Q: The target is an archaeal Fe-S oxidoreductase, with this sequence: MDIASLRSRIGHLIHIHSSDYVPHIRGSGFSCARCGWCCRNNFDIKITEDISRPSNAISIFPGDIRRIIRGTGFQWDDVAQPDIYSCLSDGENIWAIGWILRRNDAGDCVFYKNNECAIYDWRPMICRCYPFFMGERDVDIMHCKGLGNEMTQERAEEMARMLKRYEMKKLRSYIGIIGQLGDRLSFASLRALPCDYSGDVFVCDGERISNVRLACR

The starting minibinder is: MGKLVKIELLMNPYVVKGWNDEQVKEFIKDILNGMGIYEFDLEVIREGDDVTVNVIFTEDDAKKFLRRTLR

Predicted complex (target, then binder):
Amino acid sequence: MDIASLRSRIGHLIHIHSSDYVPHIRGSGFSCARCGWCCRNNFDIKITEDISRPSNAISIFPGDIRRIIRGTGFQWDDVAQPDIYSCLSDGENIWAIGWILRRNDAGDCVFYKNNECAIYDWRPMICRCYPFFMGERDVDIMHCKGLGNEMTQERAEEMARMLKRYEMKKLRSYIGIIGQLGDRLSFASLRALPCDYSGDVFVCDGERISNVRLACR
Amino acid sequence: MGKLVKIELLMNPYVVKGWNDEQVKEFIKDILNGMGIYEFDLEVIREGDDVTVNVIFTEDDAKKFLRRTLR
Repeated sequence: MDIASLRSRIGHLIHIHSSDYVPHIRGSGFSCARCGWCCRNNFDIKITEDISRPSNAISIFPGDIRRIIRGTGFQWDDVAQPDIYSCLSDGENIWAIGWILRRNDAGDCVFYKNNECAIYDWRPMICRCYPFFMGERDVDIMHCKGLGNEMTQERAEEMARMLKRYEMKKLRSYIGIIGQLGDRLSFASLRALPCDYSGDVFVCDGERISNVRLACR
Repeated sequence: MGKLVKIELLMNPYVVKGWNDEQVKEFIKDILNGMGIYEFDLEVIREGDDVTVNVIFTEDDAKKFLRRTLR
């Protein structure tokens, strides 16, 4: 991951019309069933014998967090936690690559309540794009109970625009994070933190570096 | 033809509670098919209440799977 490659991808993305994705999105027949499947931890993916990453470790932007706070009155720490599954250790400090939605003791998103999302109208960008992810000329479609319904052209066009907006934001965010991490990218070691980790974590989110003290048993 | 690799999925016990192996496999198959991945082998391993699914597919499909599930 380097800045020149990311800038090239942004240049290419600027010239992609979101309308290219509309037929595939509409053909999926997506209509959100509000089932909450995307909020749940369905499985962990085993990385090493000692490290696994939950399927619902959902990366979010600072702007997503601010939108949720403004709409709900929750605080930053109610909404987000450091991405403890994507850290760098430089021998002195732990650096997390961005934020994830806060997870409850059961491992689900804290906003998964009564089989639905309690903050539906203020969802992060990635949650608004679900189940769609940008492909070369079409989309990848995650499992979702809402597929196979009727979908209007207007709804498919809205989804396609959101998908392009999300991808652009993601690329620009990575450029910011690379700048914040600096030389650590070349010498710091990758590390996932256990859920009971206690100590300081410096979160790089592309806008600020935040010192978060994790206190756990 | 690409090299085959294995990815291990540690299923959430609340999700798979009461499911037999075919129900677990169908759940994972639906996820893979949604991503355009149609050629794979699934192995369900049970140790007490713990359910693990081994997914065996090409390196390219494994990269696609990881890219979409590690969001």

A: Every structure and binding effect discussed here is a prediction, and none has been measured.

Q: Does the V15I+G34Q variant outperform the starting binder?

A: Yes, it is predicted to outperform it, and becomes the baseline. In a binder loop, V15 only grazes the target, while the longer I15 rests against target R40 and N42. In the first helix, G34 has a backbone hydrogen bond with target I141; Q34 instead hydrogen-bonds to H143 and the C144 backbone, and touches L147. Either replacement could account for the gain.

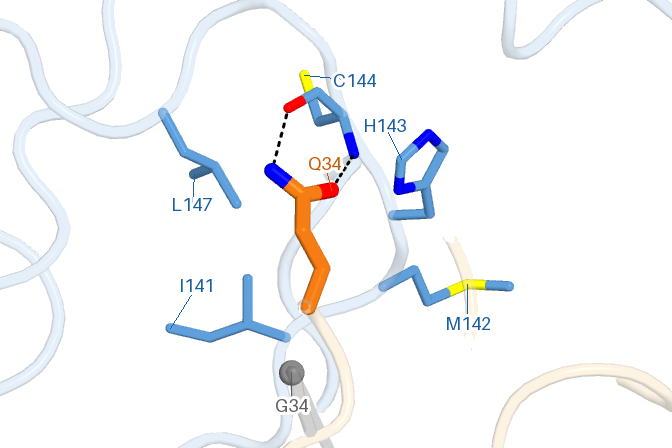
G34Q near target I141, H143, C144 and L147, with the old residue gray, the new one orange and the target blue. The close-ups each come from a single predicted structure, whose polar contacts are dashed; only those that persist from model to model count as bonds in the text.

Q: Would ordering K25L give me a better binder?

A: No, the prediction is an equivalent binder, so K25 stays. Neither lysine nor leucine at this first-helix position keeps hold of the target.

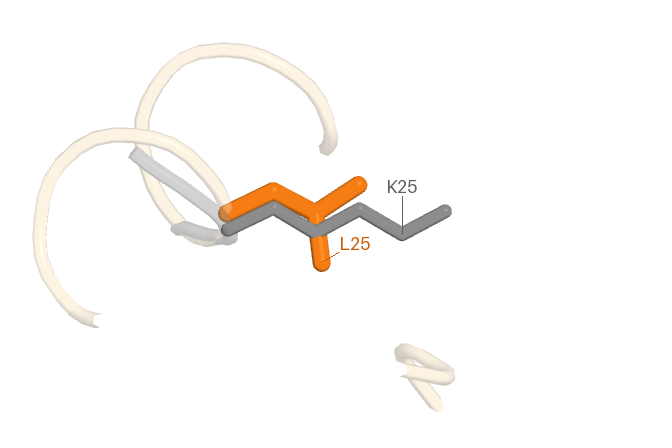
K25L, with no target residue near enough to draw.

Q: Is T69M likely to make the binder stickier?

A: No, predicted binding is unchanged. In the second helix, methionine meets the same hydrophobic target residues as threonine, F43 and I45. New polar contacts from binder N12 and R71 bring no evident benefit.

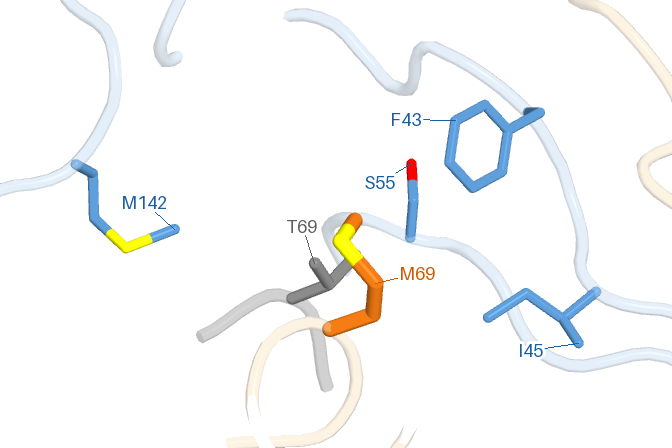
T69M beside target F43, I45, S55 and M142.

Q: Does N12D undermine what the baseline does well?

A: Yes, in the prediction it does. The binder's loop residue N12 hydrogen-bonds to the backbones of target N41 and A106. Aspartate, whose side chain cannot donate such bonds, loses both and brings a negative charge close to target D108. Both effects plausibly hurt, though the backbone bond with target N42 survives.

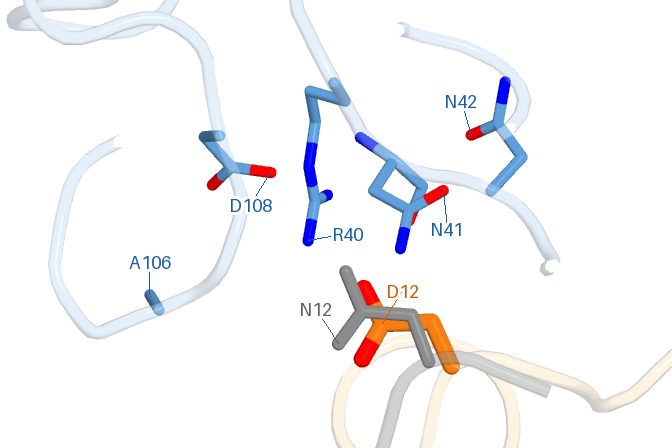
N12D among target N41, N42, A106 and D108.

Q: Does I15Q outperform the baseline?

A: No, they are predicted to perform alike. Glutamine only brushes target R40 and N42, where isoleucine sits snugly, so that fit seems dispensable.

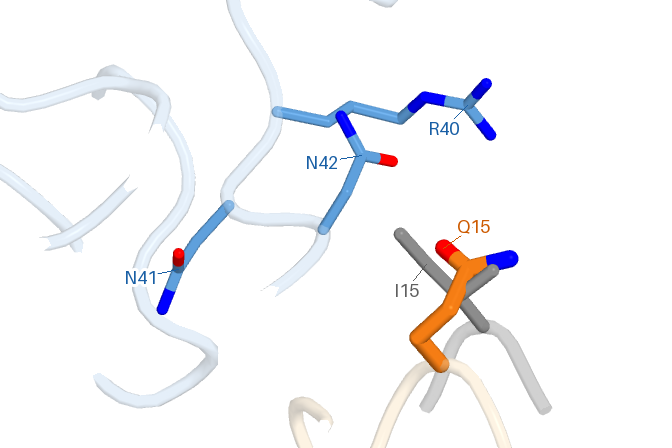
I15Q next to target R40, N41 and N42.

Q: Would L70D+R71L give me a better binder?

A: No, a worse one is expected. At the binder's tail, L70 lies against target I45 and R53, while D70 finds no lasting partner. Position 71 gives up target F133 for a backbone hydrogen bond to Y174. Trading hydrophobic contact for charge at position 70 may be the cost, but the two replacements cannot be separated.

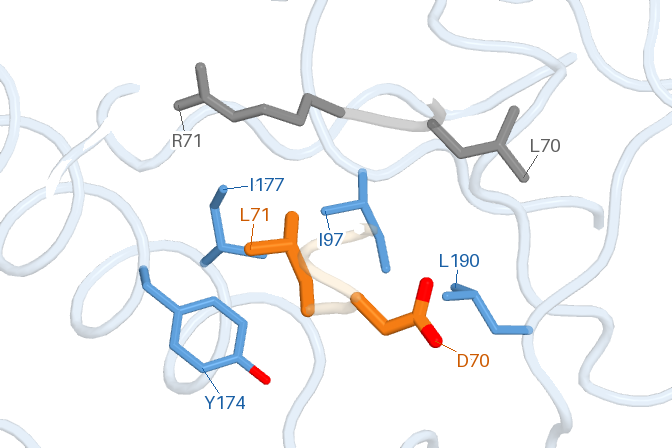
L70D+R71L near target I97, Y174, I177 and L190, with the old binder overlaid on the new pose.

Q: Is E8K+F65R likely to make it stickier?

A: No, it is predicted to be far less sticky, with no reliable bound arrangement. In the baseline, E8 on the binder's first strand forms a salt bridge with target K46, and second-helix F65 touches target F43. Lysine could repel K46, and arginine would put charge on a hydrophobic patch. Either or both may be responsible.

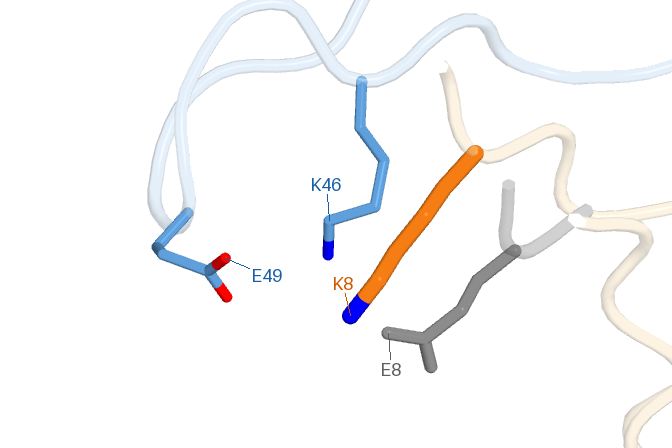
E8K near target K46 and E49.

Q: Does R67F+R71F undermine the baseline?

A: No, it keeps pace in the prediction. Second-helix R67 loses its salt bridge with target D140, R71 loses its contact with target F133, and neither phenylalanine settles on the target. Those arginine contacts appear expendable.

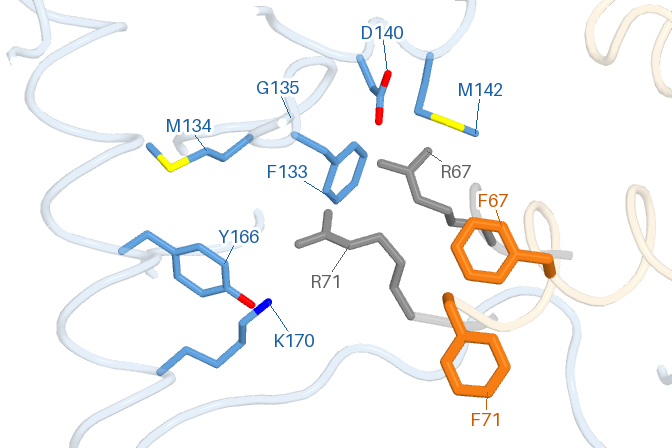
R67F+R71F near target F133, D140 and M142.

Q: Does I15L bind better than the baseline?

A: No, their computed binding is similar. Leucine keeps the contact with target N42 but lets go of R40, again suggesting a tolerant loop position.

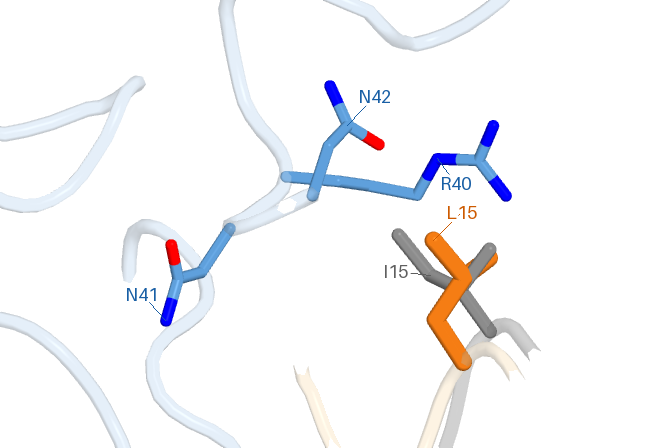
I15L beside target R40, N41 and N42.

Q: Would ordering Q34E get me a better binder?

A: No, the prediction is a worse binder. Glutamate still hydrogen-bonds to target H143, but loses L147 and the bond to the C144 backbone. The shapes are nearly identical, so this spot probably prefers a neutral amide, which can donate hydrogen bonds, to a negative charge.

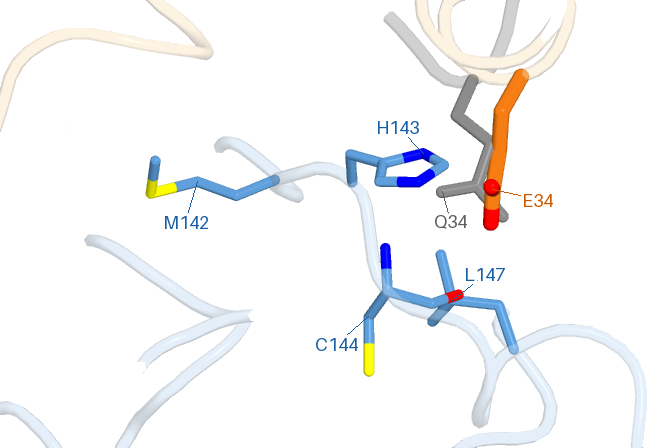
Q34E near target H143, C144 and L147.

Q: Is E8D+L10A likely to increase stickiness?

A: No, it is expected to stay about the same. The shorter side chains give up the salt bridge with target K46 and the packing against target D44. The backbone hydrogen bonds to both persist, suggesting that this strand holds on mainly through its backbone.

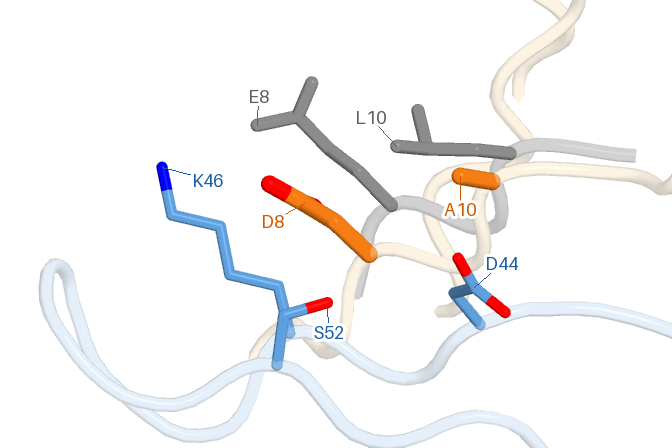
E8D+L10A opposite target D44, K46 and S52.

Q: Does T69Y undercut the baseline?

A: No, it is predicted to keep pace. Tyrosine retains threonine's contacts with target F43 and I45 and also reaches S55 and M142. However, binder L66 and L70 both come away from I45, which may offset the wider coverage.

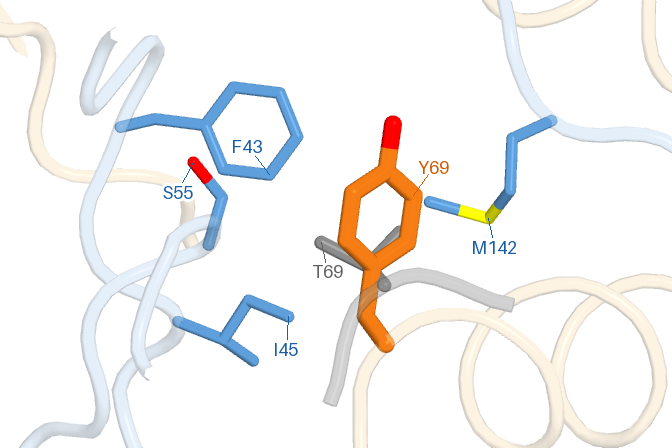
T69Y among target F43, I45, S55 and M142.

Q: Does L10Q outperform the baseline?

A: No, the two are computed to perform alike. Glutamine loses leucine's packing against target D44 but preserves the backbone hydrogen bond, consistent with the side chain mattering little here.

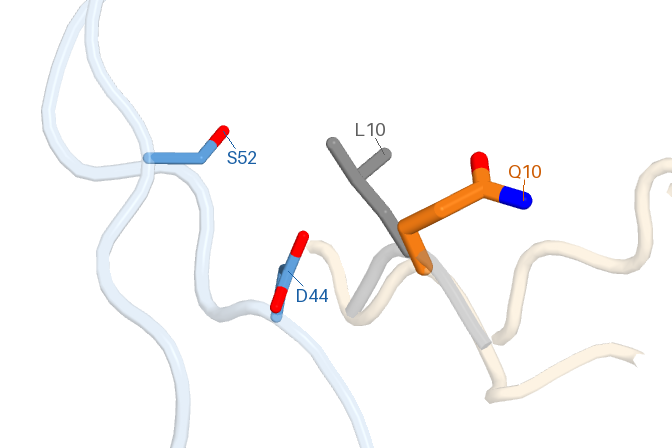
L10Q near target D44 and S52.

Q: Would T69L give me a better binder than I have now?

A: Yes, a better binder is predicted, and it becomes the baseline. Threonine touches target F43 and I45, leucine only F43. Elsewhere, binder L10 gains contact with target K46 and N12 bonds to target D108, while the E8 salt bridge and Q34's hydrogen bonds disappear. Leucine favors helices and may fit this hydrophobic spot better than methionine or tyrosine, but the contacts do not clearly explain the gain.

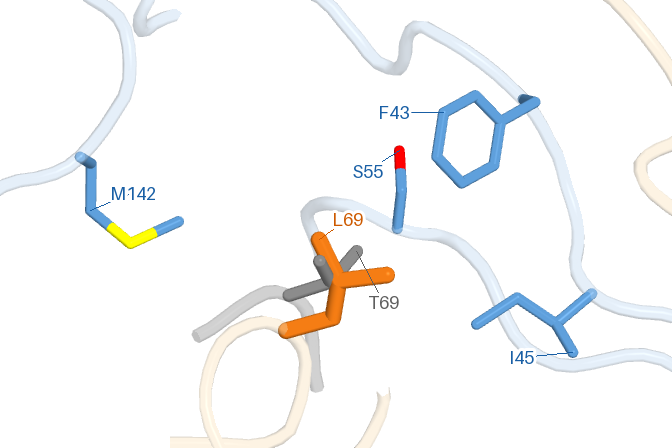
T69L beside target F43, I45, S55 and M142.

Q: Is L9P likely to make the binder stickier?

A: No, far less sticky, according to the prediction. Proline still touches target F43 as leucine does, but neighboring binder E8 loses its backbone bond and packing with target K46, and L10 slips off target D44. Proline's ring restricts the backbone and probably distorts the strand pairing.

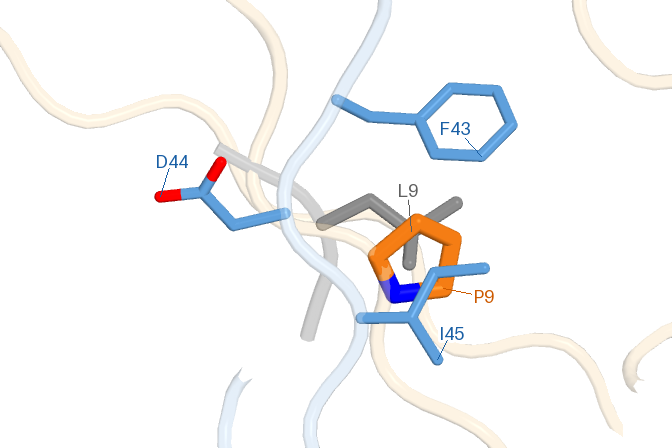
L9P against target F43, D44 and I45.

Q: Does F65E undermine the baseline?

A: Yes, the predicted loss is large. Phenylalanine lies against target F43, whereas glutamate makes no stable contact, and binder L66 also leaves target I45. A charge seems poorly suited to this hydrophobic patch, which may also explain the earlier variant containing F65R.

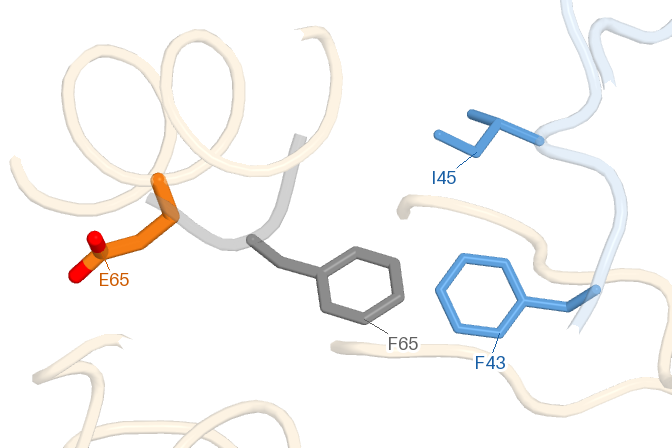
F65E near target F43 and I45.

Q: Does R68W+L69A outperform the baseline?

A: No, it is predicted to underperform. Second-helix R68 only skims target D140, I141 and M142, while tryptophan reaches F43, S55 and M142. Alanine at 69 touches target I45 instead of F43. Tryptophan may be a poor substitute for leucine beside F43, though neither replacement can be blamed alone.

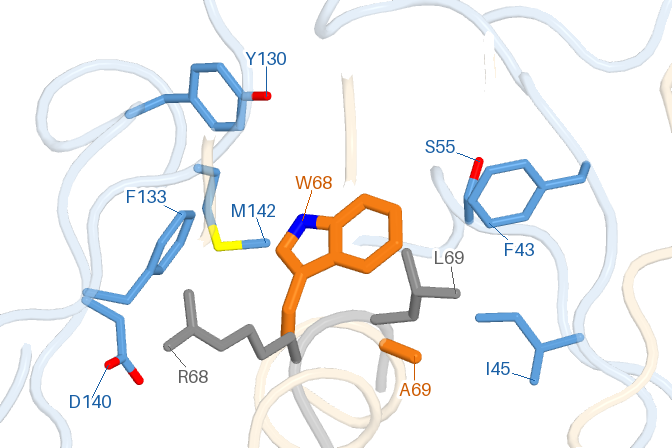
R68W+L69A among target F43, I45, S55, D140 and M142.

Q: Would ordering E8D alone give me a better binder?

A: No, an equivalent one is expected. Aspartate keeps glutamate's backbone bond and packing with target K46, and binder L10's lost contact with K46 has no apparent cost.

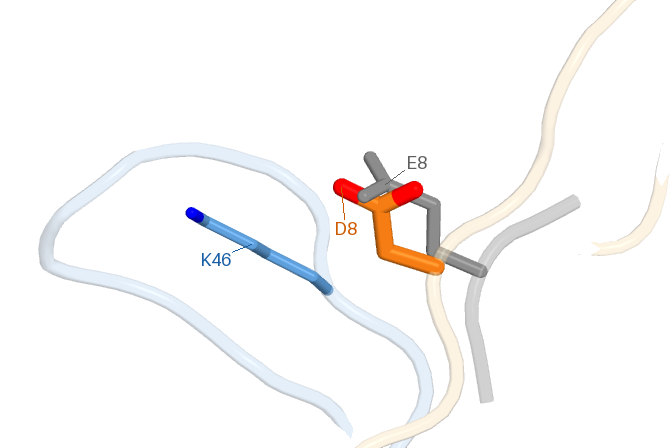
E8D opposite target K46.

Q: Which design comes out best overall?

A: The one carrying V15I+G34Q+T69L, which has a confidently modelled interface and is predicted to bind far better than the start: MGKLVKIELLMNPYIVKGWNDEQVKEFIKDILNQMGIYEFDLEVIREGDDVTVNVIFTEDDAKKFLRRLLR

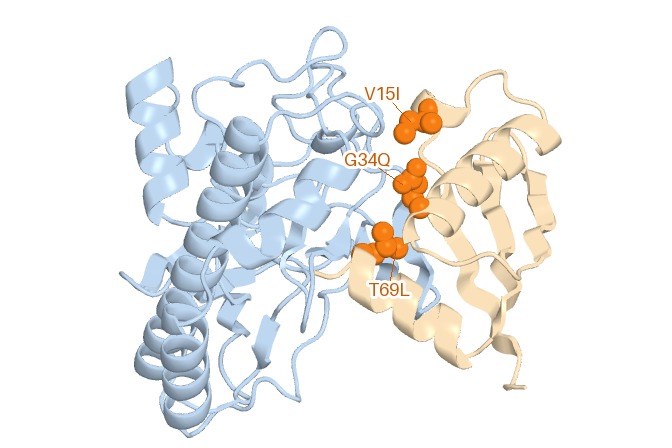
The final complex, with the target pale blue, the binder pale orange and the side chains of V15I, G34Q and T69L as orange spheres.

Q: What does this target want from a binder?

A: The predictions favor an undistorted strand, with binder positions 8, 10 and 12 making backbone hydrogen bonds to target K46, D44 and N42. They also favor hydrophobic cover for target F43, supplied by binder L9, M11, I28, F65 and L69. Leucine does best among the residues tried at 69, where bulk alone adds nothing. Neutral amides are preferred to their acidic counterparts at 12, near target D108, and at 34, beside target H143.

Binder positions 10, 15 and 25 tolerate the replacements tried, and the salt bridges from 8 and 67 look optional. The predictions argue against proline at 9, charge at 65 and, less certainly, giving up the leucine at 70.